Interviewer: The target is a tail specific protease domain-containing protein from Glycomyces, possibly just one domain of it: MAETEDQLLGEFQRGPAIFTVFQTAKDPNVIRVDCRDNGGGPNPAATFLEGIGEPPYWHGAWNRDRWCPWIVAETRKVVKKPH

The starting antibody Fv is: VH: QVQLVQSGAEVKKPGSSVKVSCKASGGSISKRSTGWVRQAPGQGLEWVGSVHAKYGPTNYARKFQGRVTITADKSSNIAYMELTSLRFEDTAVYYCARRDRTGPLRLGGSSYAIIEVWGQGTTVTVSS VL: QSALTQPPSASGSPGQSVTISCTGTYNDIGLLDYASWYQQHAGKVPKLMIFEASNRPSGVPDRFSGSKSGNTASLTVSGLQAEDEADYYCSSADVVNSVIVFGGGTKLTVL

This is the structural model for those sequences.
Amino acid sequence: MAETEDQLLGEFQRGPAIFTVFQTAKDPNVIRVDCRDNGGGPNPAATFLEGIGEPPYWHGAWNRDRWCPWIVAETRKVVKKPH
Amino acid sequence: QVQLVQSGAEVKKPGSSVKVSCKASGGSISKRSTGWVRQAPGQGLEWVGSVHAKYGPTNYARKFQGRVTITADKSSNIAYMELTSLRFEDTAVYYCARRDRTGPLRLGGSSYAIIEVWGQGTTVTVSS
Amino acid sequence: QSALTQPPSASGSPGQSVTISCTGTYNDIGLLDYASWYQQHAGKVPKLMIFEASNRPSGVPDRFSGSKSGNTASLTVSGLQAEDEADYYCSSADVVNSVIVFGGGTKLTVL
């Protein structure tokens, strides 16, 4: 079967930062979160390898950002919506 | 049903290394990460780290960074944890552990179960 | 040192209820419903009793219940039975450090 593109599940925002949540085509249990802001991005922020029940892998310095717990919470909300 | 069977007990000297194996049967290790939890005598449970057979090692606890290597061999269905520069306080039972299989994440499945399947444990004793 | 704080011991008589607390931080317990509880009898491997703060796996008696308020998760064992005598560990995900964390454990004694 041909592979499909990653599926956009939704977005959430804090100030100028926009976080975009994808379910990967290769593995439906993998969730990828990208971040873009004014003039920058999109760049990877977090990857959930076995659903959002495990802690994510944080890209770059995102694990030091004080919004990490909120990013996880908002990602969970997006993923649990009907798609 | 998945079962996890670990290698036998080890007695090691300080400064040496140990490599514990964890063979899965009744299911593929490629479907879920394999985690490692240890328990020193009379002490509580402590997370060591995990590996995903497809994506590699994940989520090493900070105290083990630089001393632990966690790997998976898909062809043999075995996960491994190697701990180097052993110290007396590394004496513990080491468990491999696997999260239960759940439905697709998008459908709100119970992918949040942390550890449902445990190996029998491998006693590692560090003694001079 | 444990990342999550539990009382080291708890006790009750048969038929009574006992509640074991597990206190962490916003990043591991307060924000999300990740808390889980494990029962471990002496010499045995741990067994999952509660996940996602309040859900029971199949086969766990309904006298085991879990809840969360703020940064504290709680395990309540009602209708206490002799077989409930064991060590109980809470666990959660520390989403900032990307690791699983455990409490120090509570030895539950049935009097």

Designer: All structures and effects on binding here are computed, so they are presumably reasonable guesses rather than measurements.

Interviewer: Numbering runs sequentially along each chain, and residues without VH or VL are the target's. VL V99, in CDR-L3, only grazes P55. Would VL V99I make the complex more or less stable?

Designer: About equally stable, by prediction, so the working design keeps valine. Isoleucine also just grazes P55, so its extra carbon probably adds little, although VL Y34 gains contact with R76.

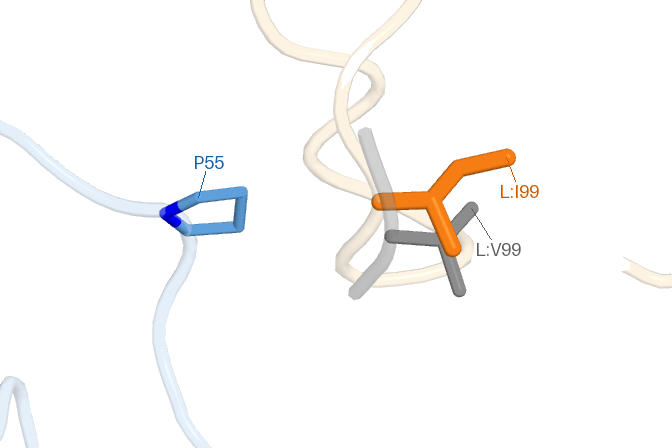
VL V99I near P55, with the old side chain gray, the new one orange and target residues blue. These views use one predicted model apiece and draw its polar contacts as dashes; the text follows the consensus of the predictions, so the two can differ.

Interviewer: VH R99, in CDR-H3, lies against E54 and forms a salt bridge with it. Is VH R99I good or bad for binding?

Designer: Bad, in the prediction. The variant has no reliable pose, but losing a positive charge beside an acidic residue is a plausible cause.

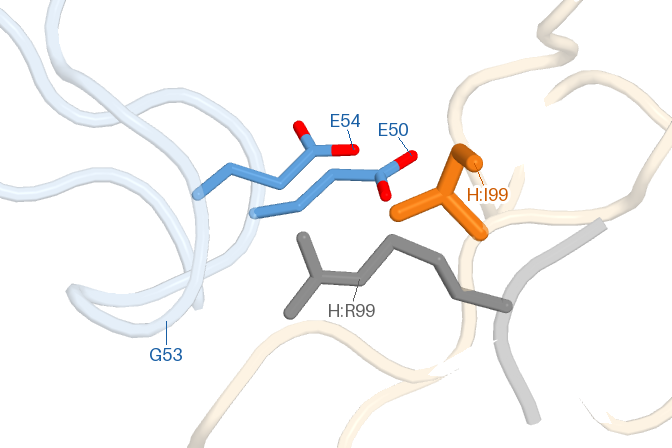
VH R99I laid onto the earlier design's pose, with E50, G53 and E54.

Interviewer: VH P57, in CDR-H2, has no consistent target contact. Would VH P57V bind less well than the working design?

Designer: No, it is predicted to bind better, and it is carried forward. Valine reaches L49, probably extending a hydrophobic patch. Elsewhere, VL D33 gains a salt bridge with K80, and VL Y34 meets R76.

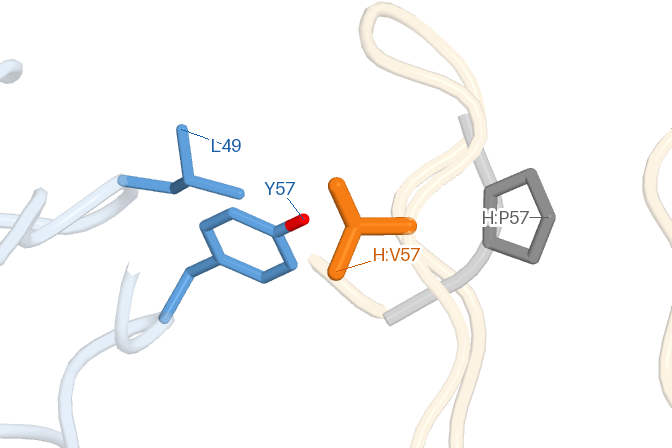
VH P57V with L49 and Y57.

Interviewer: VL V96, in CDR-L3, rests on P69. With VL V96Y, would the complex be more or less stable?

Designer: Less stable, as modelled. Tyrosine lies against R64 and C68 instead, suggesting that the ring cannot fit where valine sits.

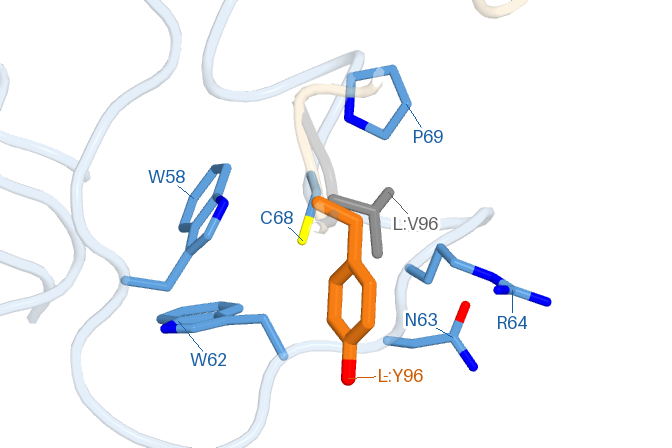
VL V96Y with R64, C68 and P69.

Interviewer: Nearby, VL S98 hydrogen-bonds to the backbone of P56. Is VL S98K good or bad for binding?

Designer: Very bad, by prediction. Lysine touches P55 and W58 but gives up that bond. The backbone bond from VL V95 to W58 also goes, as do the contacts of VL N27 with P69 and VL D33 with K80. A long side chain probably unsettles this closely fitted loop.

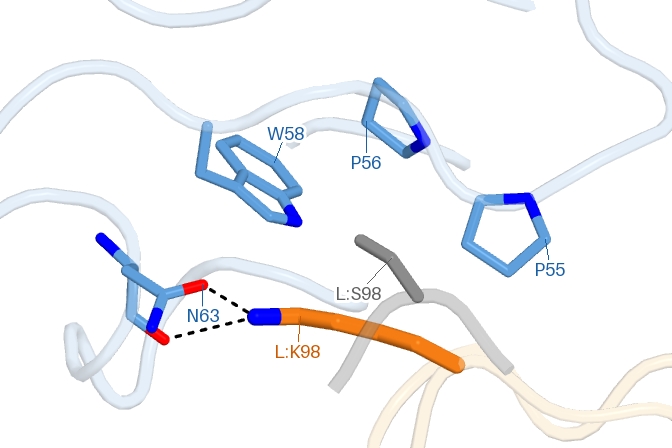
VL S98K with P55, P56 and W58.

Interviewer: Back to VL V96, on P69. Would VL V96W bind less well than the working design?

Designer: Yes, predicted binding is far weaker. Tryptophan trades P69 for R64, and VH R99 stops pressing against E54. Both aromatics lose, the larger by more, which points to a size limit.

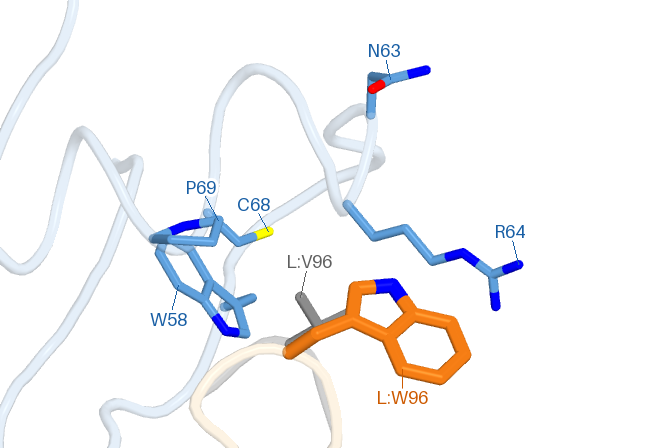
VL V96W with R64, C68 and P69.

Interviewer: VH R99 now has a salt bridge with E50 and touches E54. Would VH R99N make the complex more or less stable?

Designer: Less stable, as computed. Asparagine makes no lasting contact. VH S33 gains a hydrogen bond to E54, but VL D33 loses its salt bridges with R76 and K80. Like isoleucine, asparagine presumably lacks the reach and charge for this acidic patch.

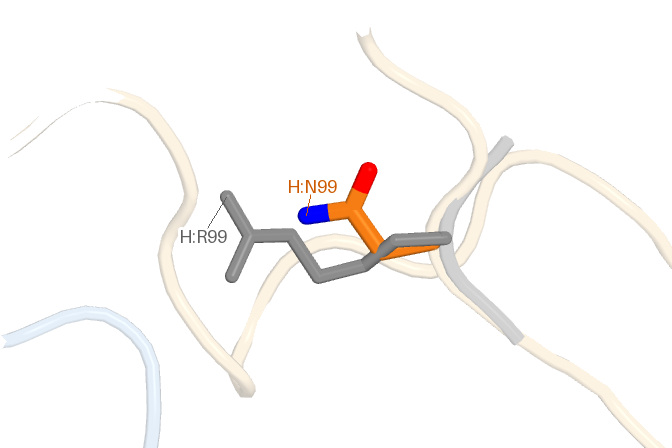
VH R99N, with the old binder laid onto the new pose.

Interviewer: VH Y55, in CDR-H2, hydrogen-bonds to D27 and lies over V30 and L49. Is VH Y55L good or bad for binding?

Designer: It is predicted to be bad. Leucine keeps only L49, and VL D33 again loses both salt bridges. Tyrosine seems to do two jobs, covering hydrophobic residues with its ring and reaching the aspartate with its hydroxyl.

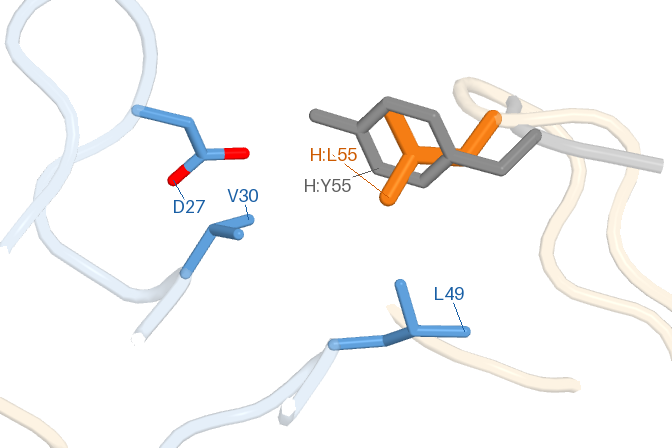
VH Y55L with D27, V30 and L49.

Interviewer: Its neighbor VH K54 forms a salt bridge with D27. Would VH K54R bind less well than the working design?

Designer: No, it is expected to bind better, and the substitution is kept. The bridge remains, while VH S33 gains packing against E50 and VH I114 against G53. Arginine's broad charged tip may pair better with the carboxylate, though the contacts don't establish that.

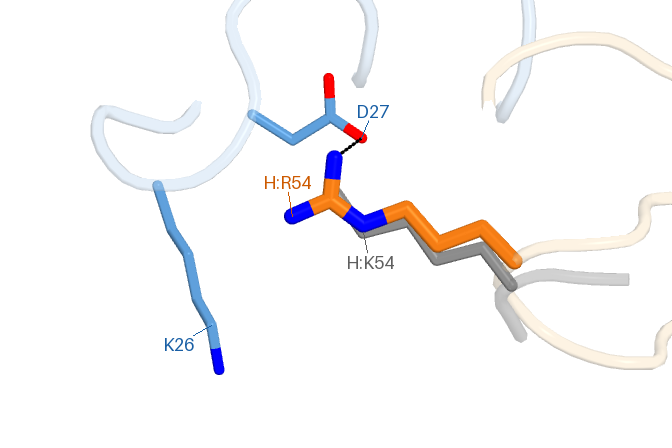
VH K54R with K26 and D27.

Interviewer: VH G103, in CDR-H3, just brushes N29. Would VH G103N leave the complex more or less stable?

Designer: Less stable, by prediction. Asparagine also just brushes N29. VH P104 leaves P28, and VH L105 loses its backbone bond to N29 while gaining V79. Glycine may allow a loop shape that places those neighbors well.

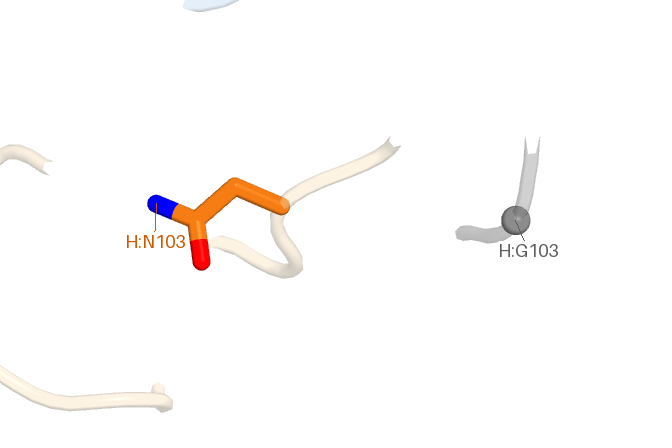
VH G103N, with the old binder laid onto the new pose.

Interviewer: VL Y34, in CDR-L1, hydrogen-bonds to the backbones of I52 and E54 and touches G53, E54, V72 and R76. Is VL Y34N good or bad for binding?

Designer: Very bad, as modelled. Asparagine merely skims G53, and new contacts from VL L31 to V72 and VL L32 to R76 don't compensate. It is probably too short to span the target's loop and helix.

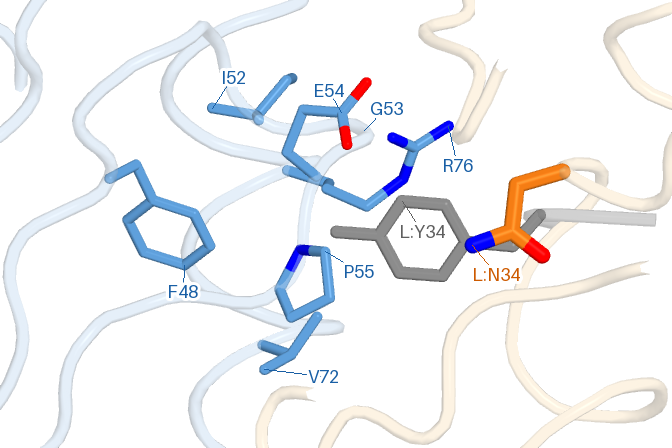
VL Y34N with I52, G53, E54, V72 and R76.

Interviewer: VH L105, in CDR-H3, sits against N29, I31 and G51, and its backbone bonds to N29. Would VH L105W bind less well than the working design?

Designer: Yes, far less well in the prediction. Tryptophan keeps I31 and reaches V79, but loses N29 and G51. The backbone bond between VH G108 and V79 also breaks, so the bulk likely displaces the loop.

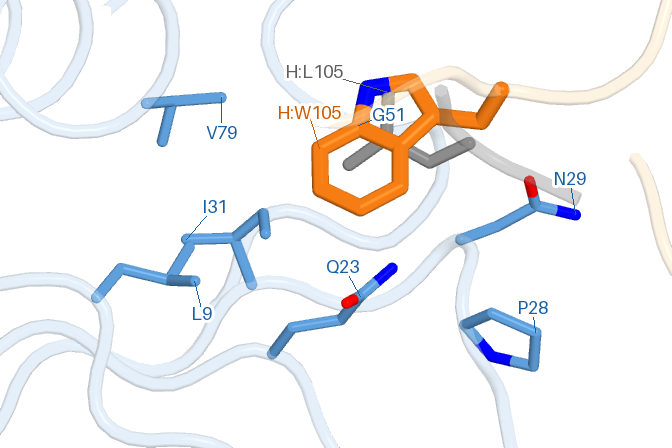
VH L105W with N29, I31, G51 and V79.

Interviewer: VL N27, in CDR-L1, touches P69. With VL N27F, would the complex be more or less stable?

Designer: More stable, as computed, so it joins the working design. Phenylalanine keeps P69 and adds W67, two ring-shaped partners that probably suit an aromatic better than an amide. The backbone of VL V96 gains a hydrogen bond to N63, while VH I114 leaves G53.

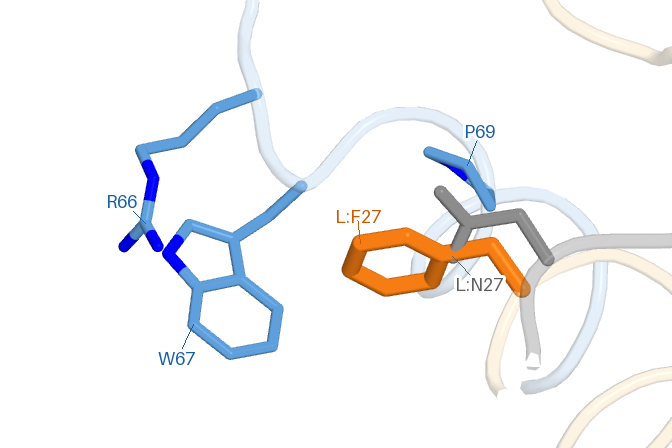
VL N27F with R66, W67 and P69.

Interviewer: VH L107, in CDR-H3, nestles against L9, Q23 and H83. Is VH L107Y good or bad for binding?

Designer: It is predicted to be very bad. Tyrosine moves to V79 and K80, and VH L105 loses I31 and G51. The ring apparently cannot use leucine's niche and disturbs the neighboring fit.

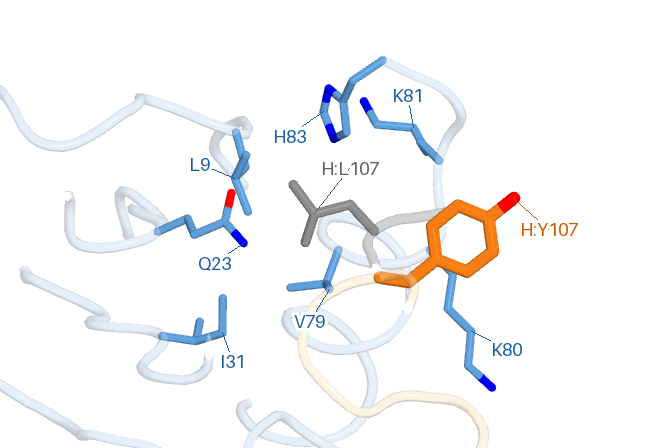
VH L107Y with L9, Q23, V79, K80 and H83.

Interviewer: In the same loop, VH P104 rests on P28. Would VH P104T bind less well than the working design?

Designer: Yes, modelled binding is weaker. Threonine hardly reaches P28. VH R32 and VH R99 lose their packing against E50, although VH H52 gains a hydrogen bond to it. Proline's rigidity may help hold the loop in place.

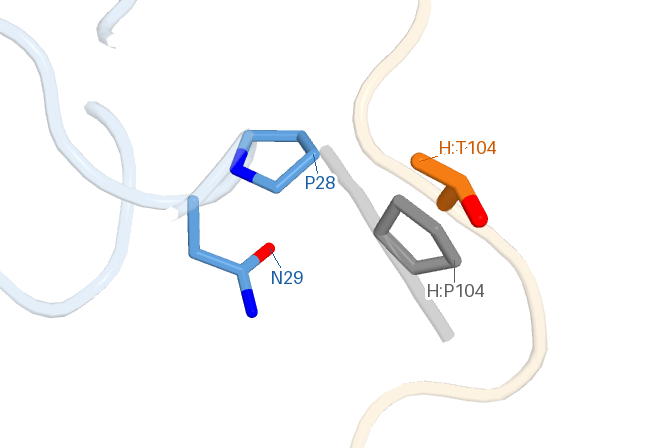
VH P104T with P28 and N29.

Interviewer: VH Y55 still bonds to D27 and covers V30 and L49. Would VH Y55K make the complex more or less stable?

Designer: Far less stable, by prediction, with a pose too uncertain to read contacts from. Lysine could in principle pair with D27, but like leucine it lacks the ring and hydroxyl that seem to matter here.

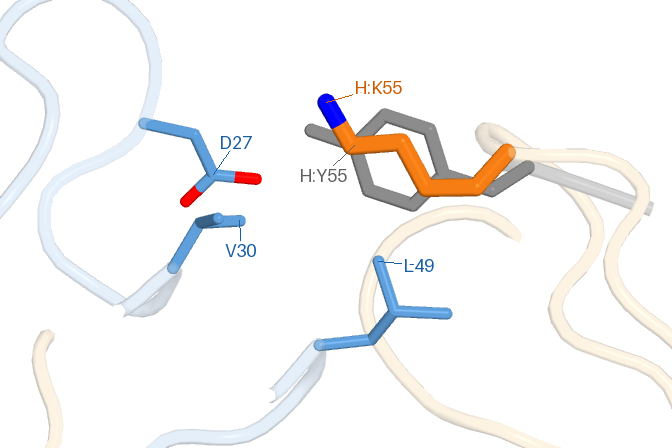
VH Y55K with D27, V30 and L49.

Interviewer: At this step, VH R99 lies against E50 and hydrogen-bonds to its backbone. Is VH R99N good or bad for binding in this setting?

Designer: Very bad, as computed. Asparagine again finds no steady partner, and the pose shifts. VH R106 meets V79 and H83, while VH H52 leaves L49 and VH V57 leaves Y57. Arginine has no salt bridge to lose this time, so its reach and hydrogen bonding probably matter too.

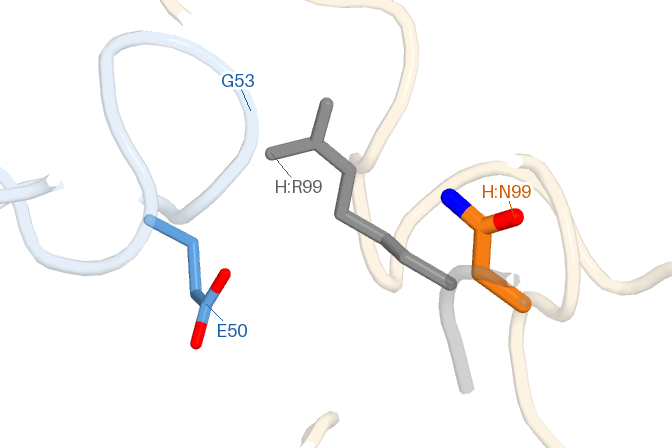
VH R99N with E50 and G53.

Interviewer: VH S33, in CDR-H1, hydrogen-bonds to E54 and, through its backbone, to E50. Would VH S33D bind less well than the working design?

Designer: Yes, predicted binding is far weaker. Aspartate puts a negative charge beside E54, and repulsion is the likely cause. VH R99 gains a salt bridge with E54, but VH G108 loses its bond to V79, and VL E52 its bridge with R76.

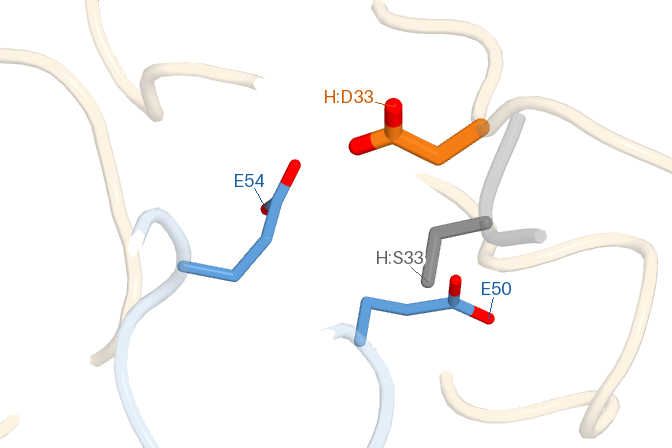
VH S33D with E50 and E54.

Interviewer: Which design comes out best overall?

Designer: The one carrying VH P57V, VH K54R and VL N27F. It is predicted to bind far better than the start, with a confidently modelled interface: VH: QVQLVQSGAEVKKPGSSVKVSCKASGGSISKRSTGWVRQAPGQGLEWVGSVHARYGVTNYARKFQGRVTITADKSSNIAYMELTSLRFEDTAVYYCARRDRTGPLRLGGSSYAIIEVWGQGTTVTVSS VL: QSALTQPPSASGSPGQSVTISCTGTYFDIGLLDYASWYQQHAGKVPKLMIFEASNRPSGVPDRFSGSKSGNTASLTVSGLQAEDEADYYCSSADVVNSVIVFGGGTKLTVL

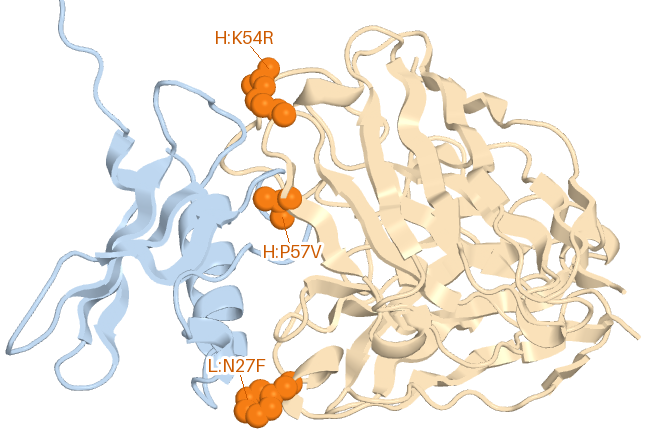
The whole final complex, with the target pale blue, the binder pale orange and side chains that differ from the start as orange spheres.

Interviewer: What does this target want from a binder?

Designer: The predictions favor positive charges and hydrogen-bond donors facing its acidic residues: VH R54 and VH Y55 at D27, and VH R32, VH S33 and VH R99 around E50 and E54. The basic R76 and K80 pair with VL E52, and K80 also with VL D33, though no step tests those two binder positions.

They also favor added hydrophobic contact, with VH V57 on L49 and Y57, and VL F27 on W67 and P69. Tyrosine suits VH 55 and VL 34, where it combines packing with hydrogen bonds. The CDR3 loops appear to need a close fit, supplied by VH G103, VH P104, the leucines at VH 105 and VH 107, and the small VL V96 and VL S98.

The predictions argue against bulky aromatics at VH 105, VH 107 or VL 96, a long side chain at VL 98, shortening VH R99, replacing either of those tyrosines, and placing a negative charge beside E54.